# Mutating a nanobody against a bacterial UPF0102 protein

The target was ENN18_05440, a bacterial protein of the UPF0102 family, and the sequence used may be just one domain of it. The site lay across several strands, a neighbouring helix and nearby loops, with both hydrophobic and polar side chains on offer. All structures and outcomes here come from model predictions, and none was measured experimentally.

Target sequence: MDKILAGKKGEDLAIKFLKKAGYIILARNYRDSMGEVDIIAEEDGALVFIEVKSRGSLRYGDPKEAITAHKKRQLSRTALAFINKNGLFSQRARFDVVTIQFVGGQPQFELIKNAFDVSY

Starting nanobody: QVQLQESGGGLEQPGGSLRLSCATSGVPLRFLVIGWYRQAPGKQRELVATFRLSSNIKYADFVEGRFTISRDNAKNTVYLQMNGLRPEDTAVYYCHAKELSFSEEPNEHYWGQGTQVTVSS

Predicted complex (target, then binder):
């Protein structure tokens, strides 16, 4: 079974990668009435909302899959609700994507900063 | 439960300097919107300076560049460097923290016990 990816394991690996890349993790698996965010972090003075995409095939090397318009709207609404609740109105915010793929049993990460703009 | 302890107050001359410290416990600083308020006798408590997140600082207008807020995440401590002190800066200075909320509940707010700053006239 090539499945290190039961979601939660992929997110643990992504968090370790993000910490090494200078991200400060604030929350994981955040949920509210507007939706879900895999990881909330701070990096370089920005509040960062992060989607984790994990690939379970060692022979699969595709680049990051596009995030649907529906998912972008869900993430945007959830991010705005979090910002409003916590009074972070002047905080610069962005959306990042982390992909995880195994090559020869080793995790390979791709970090895409500003993967999409806020969708109102 | 967040605990806040101020120190570093005291008596100073006009034009002098003091450094206030707020030691925190219970929650790492990265989860706090934290800063300083002051209250002079007979007056309302007013904002002096606050960190919203590590790079987002707000100062009250009366600070006029004289005070600097900073923090040391390893020590869970926030500082207020007060330079160019004036008699009107005389007040009790309070550390205040608002804990980030990851639920539908309202944010928790915490106050320290205060430290007196007195600037002689």
């Amino acid at each position: 079974m090539d499945k290190i990816l039961a979601g939660k394991k992929g997110e643990d690996l992504a968090i370790k990668f993000l910490k090494k890349a200078g991200y400060i993790i604030l929350a994981r698996n955040y949920r509210d009435s507007m939706g879900e965010v895999d990881i909330i972090a701070e990096e370089d003075g920005a509040l960062v909302f992060i989607e984790v995409k994990s690939r379970g095939s060692l022979r699969y090397g595709d680049p990051k899959e596009a995030i649907t318009a529906h998912k972008k709207r869900q993430l945007s609404r959830t991010a705005l609700a979090f910002i409003n609740k916590n009074g972070l109105f002047s905080q610069r915010a962005r959306f990042d994507v982390v992909t995880i793929q195994f090559v020869g049993g080793q995790p390979q990460f791709e970090l895409i900063k500003n993967a999409f703009d806020v969708s109102y | 439960q967040v605990q806040l302890q101020e120190s570093g107050g005291g008596l100073e001359q006009p034009g002098g300097s003091l450094r206030l410290s707020c030691a925190t416990s219970g929650v790492p600083l990265r989860f706090l919107v934290i800063g300083w308020y002051r209250q002079a006798p007979g007056k309302q408590r007013e904002l002096v300076a606050t960190f919203r997140l590590s790079s987002n600082i707000k100062y009250a207008d009366f600070v006029e560049g004289r005070f600097t807020i900073s923090r040391d995440n390893a020590k869970n401590t926030v500082y207020l460097q007060m330079n160019g002190l004036r008699p009107e800066d005389t007040a009790v200075y309070y550390c205040h923290a608002k804990e980030l909320s990851f639920s539908e509940e309202p944010n928790e707010h915490y106050w320290g016990q205060g430290t007196q700053v007195t600037v002689s006239s």

Numbering runs sequentially along each chain, without an antibody scheme. At the start, the nanobody's CDR1 touched target L26, CDR2 met target E42, L47, L88 and Q91, and CDR3 lay against target L26, A27, Y30 and the helix bearing F82, K85 and N86. Every mutation was in the nanobody, and each variant was compared with its parent, the best design up to that point.

## S55->T

With S55->T in CDR2, the modelled interface improved. Serine and threonine both only grazed target E42 and G45, so the contacts did not explain the gain. Threonine keeps the hydroxyl and adds a branching methyl, which may have steadied the loop. This variant became the parent.

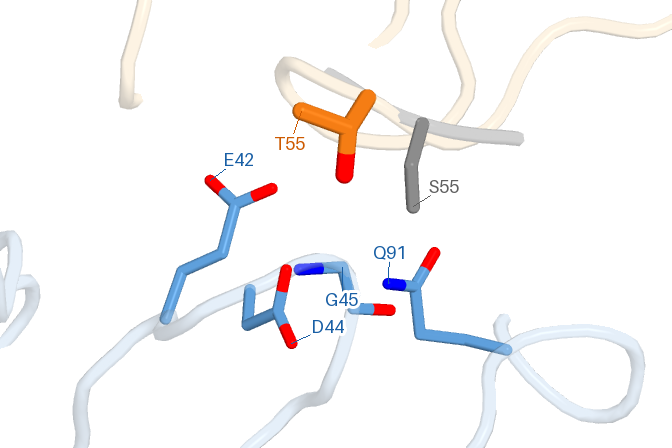
S55->T near target E42, D44, G45 and Q91, with the old side chain gray, the new one orange and target residues blue. Each close-up shows one of several predicted models, with close polar atoms joined by dashes; a bond that most other predictions lack is treated as absent in the text.

## F31->V

Predicted affinity fell with F31->V. The CDR1 phenylalanine had rested against target L26, which the shorter valine scarcely reached. Lost hydrophobic contact was a plausible cause in this parent, and phenylalanine stayed.

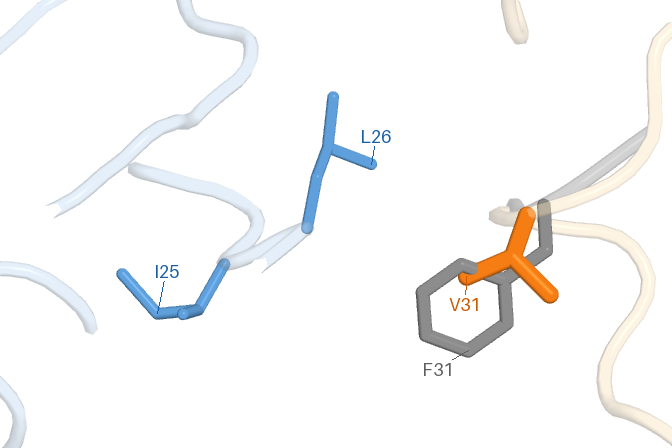
F31->V beside target I25 and L26.

## E104->D

E104->D left predicted affinity essentially unchanged. The CDR3 glutamate had brushed target D32, S33 and K85, while aspartate brushed only K85. Shortening such a peripheral side chain, with its charge intact, apparently mattered little. The parent was retained.

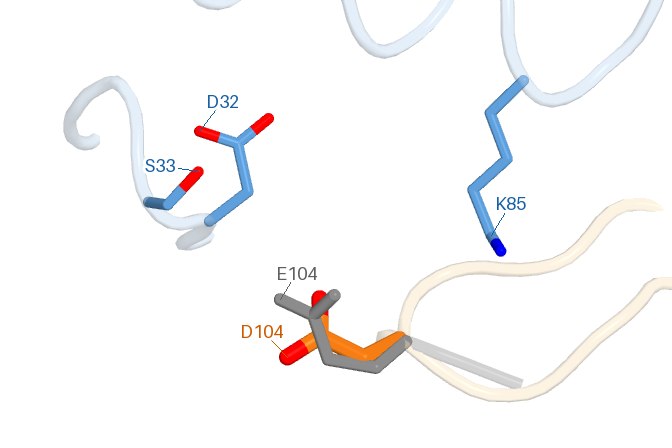
E104->D with target D32, S33 and K85.

## F31->V + V33->T + S54->N

The combination F31->V + V33->T + S54->N gave a predicted gain. In CDR2, N54 preserved the serine's backbone and side-chain hydrogen bonds to target E42 and added packing against target I24. In CDR1, V31 gave up target L26 and T33 lost the valine's faint touch on target L88, leaving neither with a stable contact.

The surroundings shifted too. Nanobody L32 now lay against target N86 and L88, and nanobody R52 against L88. Meanwhile, nanobody N56 lost its packing on target Q91, K98 its hydrogen bond to the target N86 backbone, and F102 its contact with target L26. Asparagine's longer reach was an appealing explanation, especially as F31->V alone had been unfavorable, but no variant separated it from V33->T or from the combined effect. All three mutations were carried forward.

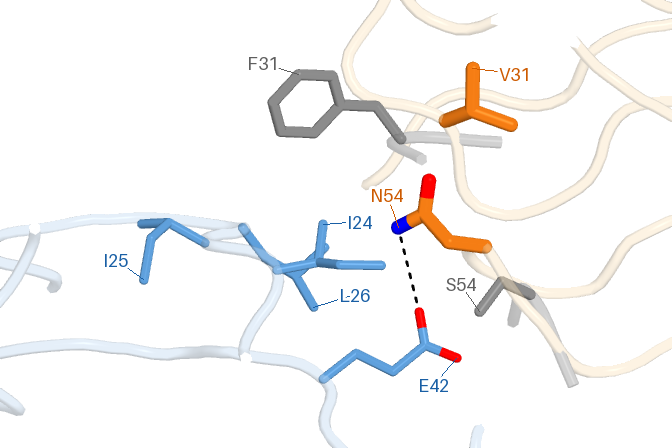
S54->N and F31->V with target I24, I25, L26 and E42.

## S103->A

S103->A in CDR3 was expected to reduce affinity. Alanine maintained the backbone hydrogen bond to target K85, and nanobody L53 even gained contact with target L88, so the contacts offered no clear cause. The serine hydroxyl may have helped shape or solvate the loop, and it was kept.

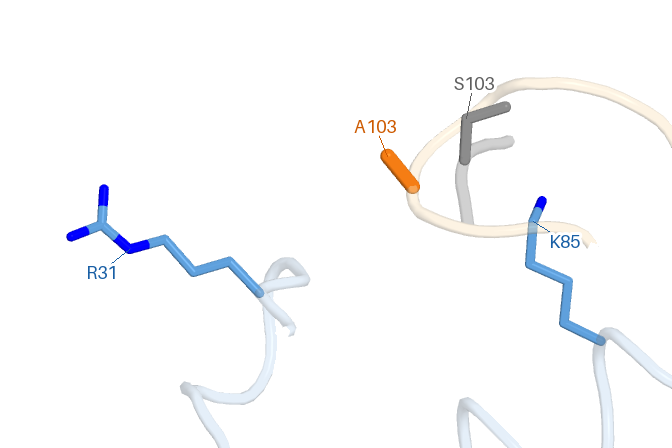
S103->A near target R31 and K85.

## L32->M

The modelled interface deteriorated sharply with L32->M. The CDR1 leucine had nestled against target N86 and L88, but with methionine the nanobody could not be placed reliably. Methionine is similarly hydrophobic, yet longer and unbranched, which suggested that leucine's shape mattered here. The parent stood.

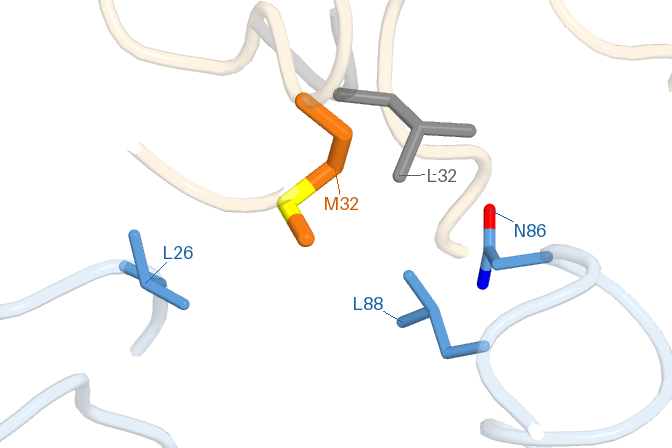
L32->M beside target L26, N86 and L88.

## R30->K + N56->G + S101->L

Together, R30->K + N56->G + S101->L produced a predicted loss. In CDR1, K30 exchanged the arginine's slight contact with target L26 for a hydrogen bond to the target I25 backbone. In CDR2, N56 had skimmed target E42, G45 and Q91, whereas glycine skimmed only E42.

In CDR3, L101 still packed against target K85 and hydrogen-bonded through its backbone to target N86. However, the hydrogen bonds from nanobody S103 to K85 and from nanobody N107 to N86 disappeared. A disturbed CDR3 could have outweighed the new bond, though no single mutation could be blamed. None was adopted.

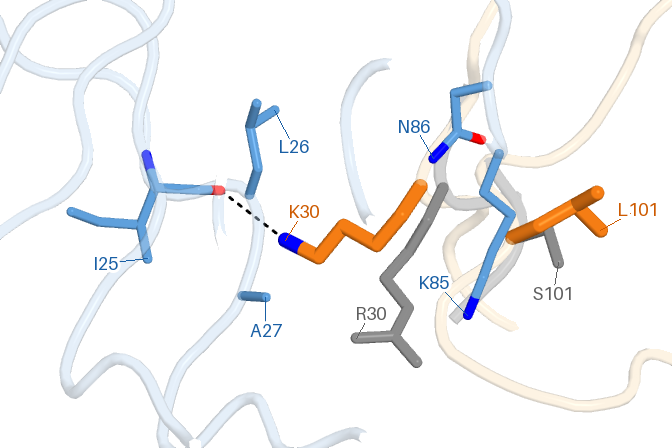
S101->L and R30->K with target I25, L26, A27, K85 and N86.

## L53->I

Predicted affinity dropped steeply with L53->I. In the parent, this CDR2 leucine sat against target L26, E42 and Q91, while the variant had no dependable binding orientation. Isoleucine has the same volume but branches closer to the backbone, so the site seemed to need a particular shape as well as hydrophobicity. Leucine stayed.

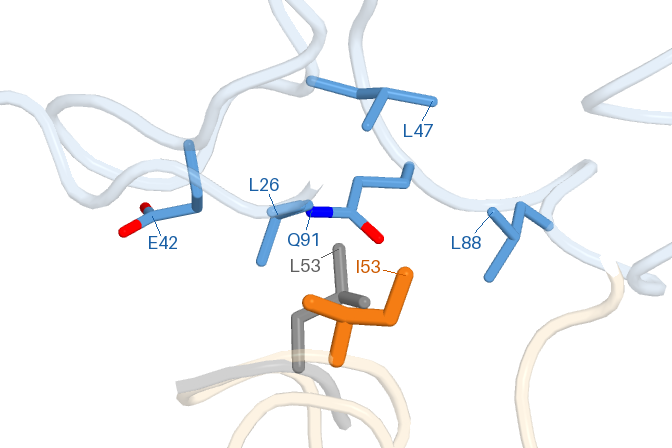
L53->I among target L26, E42, L47, L88 and Q91.

## L53->H

L53->H brought a large predicted loss. The model could not settle on a complex, leaving no histidine contacts to compare with leucine's packing on target L26, E42 and Q91. A flat, polar ring was presumably a poor replacement for a branched aliphatic group, and the variant was dropped.

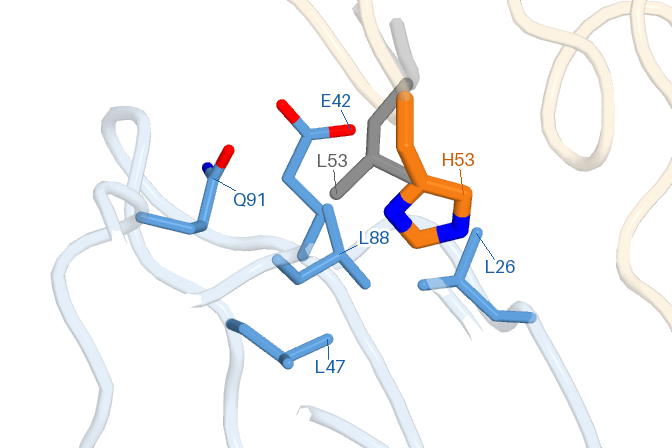
L53->H laid onto the parent's pose, with target L26, E42, L47, L88 and Q91.

## S101->G

S101->G was expected to reduce affinity greatly. The CDR3 serine had leaned on target K85 and made a backbone hydrogen bond to target N86, but the glycine variant's placement was uncertain. Glycine can make that bond in principle, yet it offers no side chain for packing and may have loosened the loop. Serine was retained.

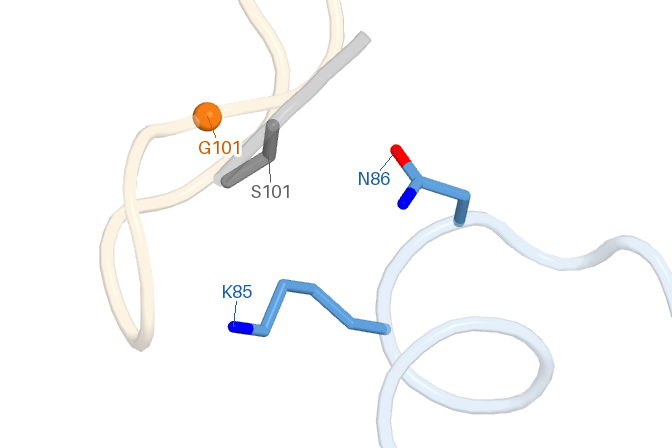
S101->G superimposed on the parent's pose, beside target K85 and N86.

## L100->V

For L100->V, the modelled interface deteriorated severely. Leucine at this CDR3 position had packed against target N86, and valine yielded no trustworthy complex. Being shorter and branched nearer the backbone, it may have failed to reach the helix or altered the loop's course. The parent was kept.

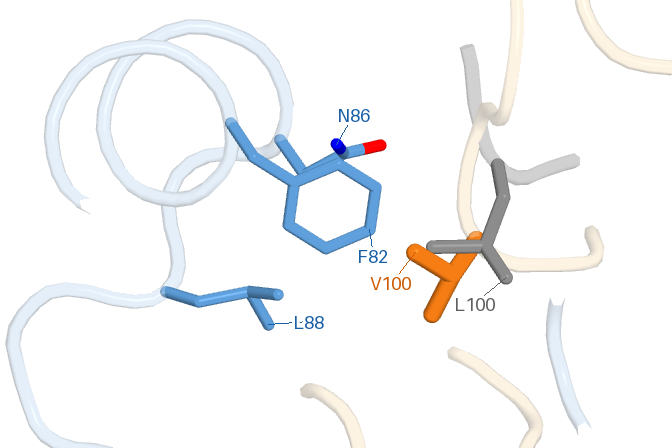
L100->V near target F82, N86 and L88.

## F102->H

A large predicted loss followed F102->H. The CDR3 phenylalanine had lain against target A27, Y30 and F82, a largely hydrophobic, aromatic patch. With histidine, no convincing arrangement emerged. Its ring is smaller and costlier to remove from water, which probably suited that patch badly. Phenylalanine remained.

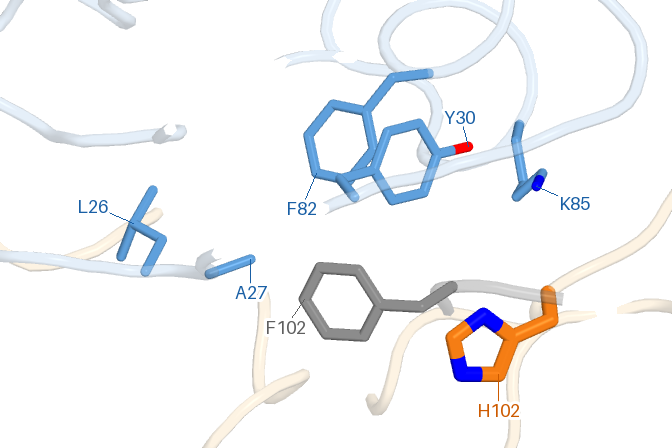
F102->H overlaid on the parent's pose, with target L26, A27, Y30, F82 and K85.

## L53->I + N54->R + S103->D

Predicted affinity fell heavily with L53->I + N54->R + S103->D. In the parent, L53 had packed against target L26, E42 and Q91, N54 had engaged target I24 and E42, and S103 had hydrogen-bonded to target K85. The variant could not be positioned with confidence.

Arginine near E42 and aspartate near K85 might have looked complementary in charge. However, L53->I had already caused a large predicted loss alone, so little could be learned about the other two mutations. All were discarded.

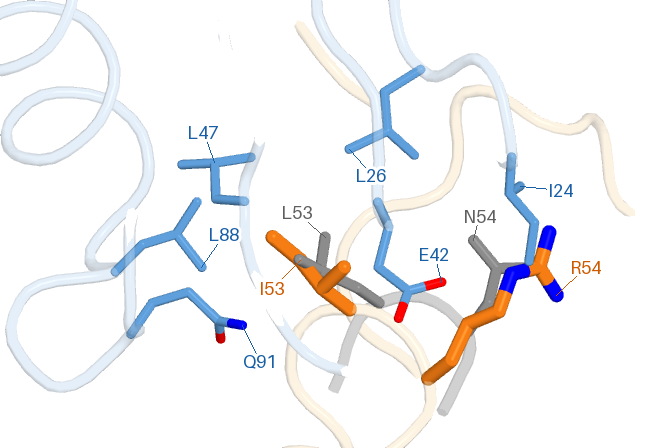
L53->I and N54->R with target I24, L26, E42, L47, L88 and Q91.

## T55->K

T55->K led to a predicted loss. In the current parent, this CDR2 threonine hydrogen-bonded to target E42 through both backbone and side chain. Lysine made no lasting target contact, despite the nearby negative charge.

Nanobody R52 also lost its hydrogen bonds to target S90 and Q91, and nanobody L53 left target E42. New contacts, from nanobody L53 to target L88, N56 to the target G45 backbone and L100 to target L26, evidently did not compensate. A short, well-placed hydroxyl seemed to serve E42 better than a long, flexible cation, and threonine stayed.

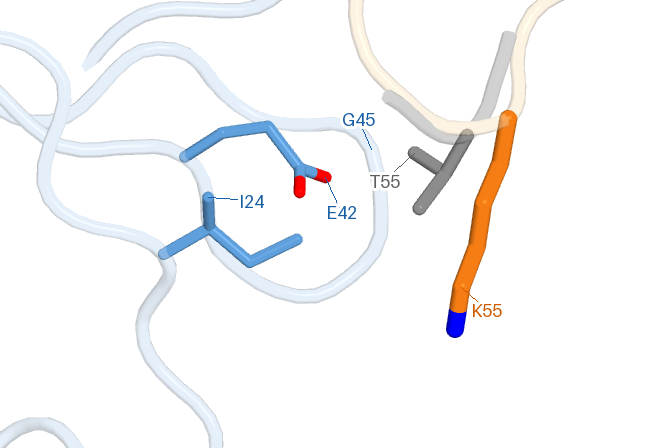
T55->K beside target I24, E42 and G45.

## S101->W

With S101->W, the modelled interface deteriorated drastically. Serine had fitted against target K85 and N86, whereas tryptophan left the complex poorly defined, perhaps by crowding the helix. Taken with the glycine result, this suggested a need for a side chain of limited bulk. Leucine had preserved the local contacts, although within an unfavorable combination. The parent was unchanged.

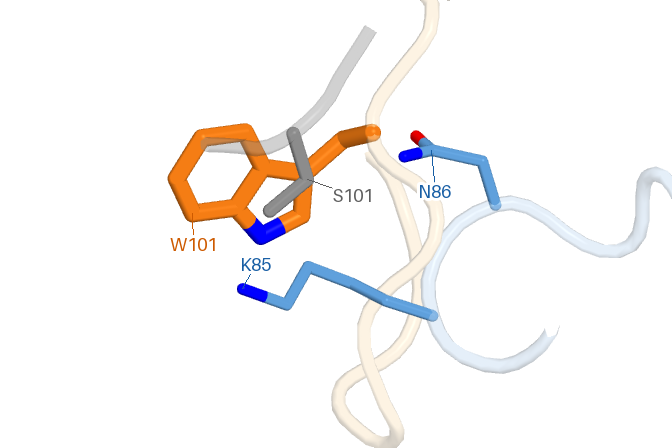
S101->W laid onto the parent's pose, next to target K85 and N86.

## R52->N + T55->N + N56->I

The CDR2 combination R52->N + T55->N + N56->I was expected to reduce affinity substantially. R52 had packed against target L88 and hydrogen-bonded to target S90 and Q91, and T55 had bonded to target E42. Neither new asparagine held a consistent contact. I56 only grazed target S90, in place of light touches on E42, G45 and Q91.

Nanobody N54 lost target I24 and its hydrogen bonds to E42, moving against target G45, while nanobody F102 regained target L26. Losing the network around E42 was a likely cause, though it could not be assigned to one mutation. The variant was set aside.

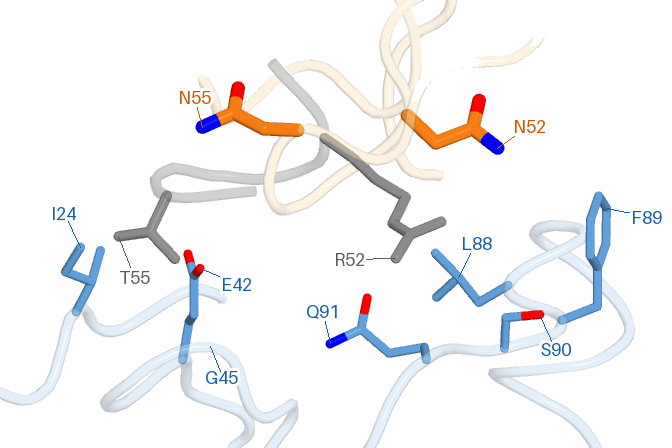
R52->N and T55->N with target I24, E42, G45, L88, S90 and Q91.

## R52->I

Predicted affinity rose with R52->I. Isoleucine surrendered the arginine's packing on target L88 and its hydrogen bonds to target S90 and Q91, and instead lay against Q91. Nanobody L53 picked up L88, and nanobody N56 gained a hydrogen bond to the target G45 backbone.

The compact hydrophobic side chain may have let CDR2 settle more closely. Those neighbouring gains had also appeared with T55->K, but here they came without losing the E42 contacts. This variant became the parent.

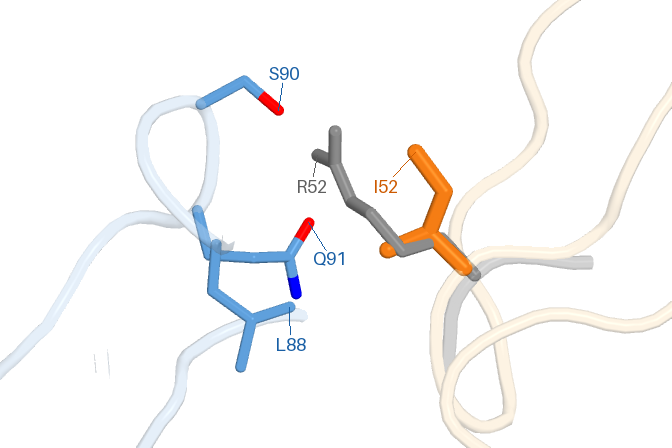
R52->I beside target L88, S90 and Q91.

## L32->I

L32->I lowered predicted affinity. Isoleucine still packed against target N86 and L88 as leucine had, but nanobody S101 lost its packing on target K85. Moving the branch point may have nudged CDR3 away from the helix. As with methionine, hydrophobicity alone did not seem enough, and leucine was kept.

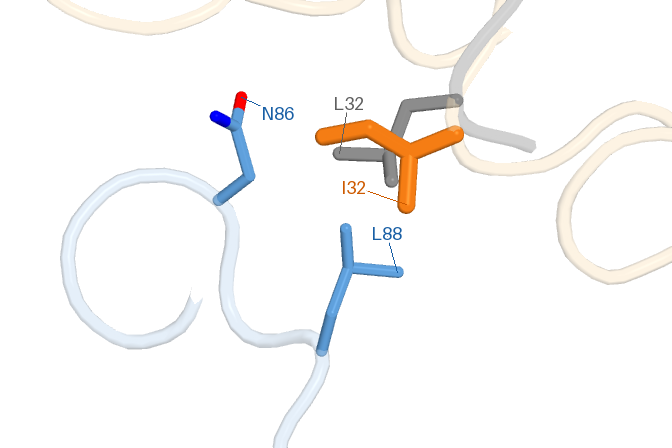
L32->I against target N86 and L88.

## The final design

The best design was the R52->I variant, which carried F31->V + V33->T + R52->I + S54->N + S55->T relative to the start. Its predicted affinity was far higher than the starting nanobody's, although confidence in the modelled interface was only moderate.

Final nanobody: QVQLQESGGGLEQPGGSLRLSCATSGVPLRVLTIGWYRQAPGKQRELVATFILNTNIKYADFVEGRFTISRDNAKNTVYLQMNGLRPEDTAVYYCHAKELSFSEEPNEHYWGQGTQVTVSS

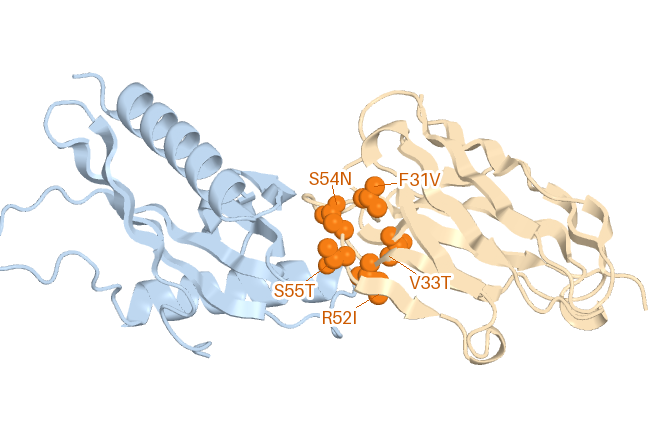
The final complex, with the target pale blue, the nanobody pale orange and side chains that differ from the start as orange spheres.

## What this target wants from a binder

The predictions favored closely fitted hydrophobic side chains: nanobody L32 against target N86 and L88, L53 against target L26, E42 and L88, and L100 against target L26 and N86. Nanobody F102 suited the patch formed by target A27, Y30 and F82, and isoleucine was preferred to arginine at position 52, beside target Q91.

Around target E42, they favored short, neutral hydrogen-bonding residues, nanobody N54 and T55, with N56 bonding to target G45 and Q91. Along the target helix, they favored serines at nanobody positions 101 and 103, whose backbones bonded to N86 and K85 respectively, with nanobody N107 also bonding to N86.

The predictions argued against reshaping the three leucines, even conservatively, and against histidine at 53 or 102, glycine or tryptophan at 101, alanine at 103 and lysine at 55. On this surface, shape and preserved hydrogen bonds appeared to count for more than a nearby opposite charge.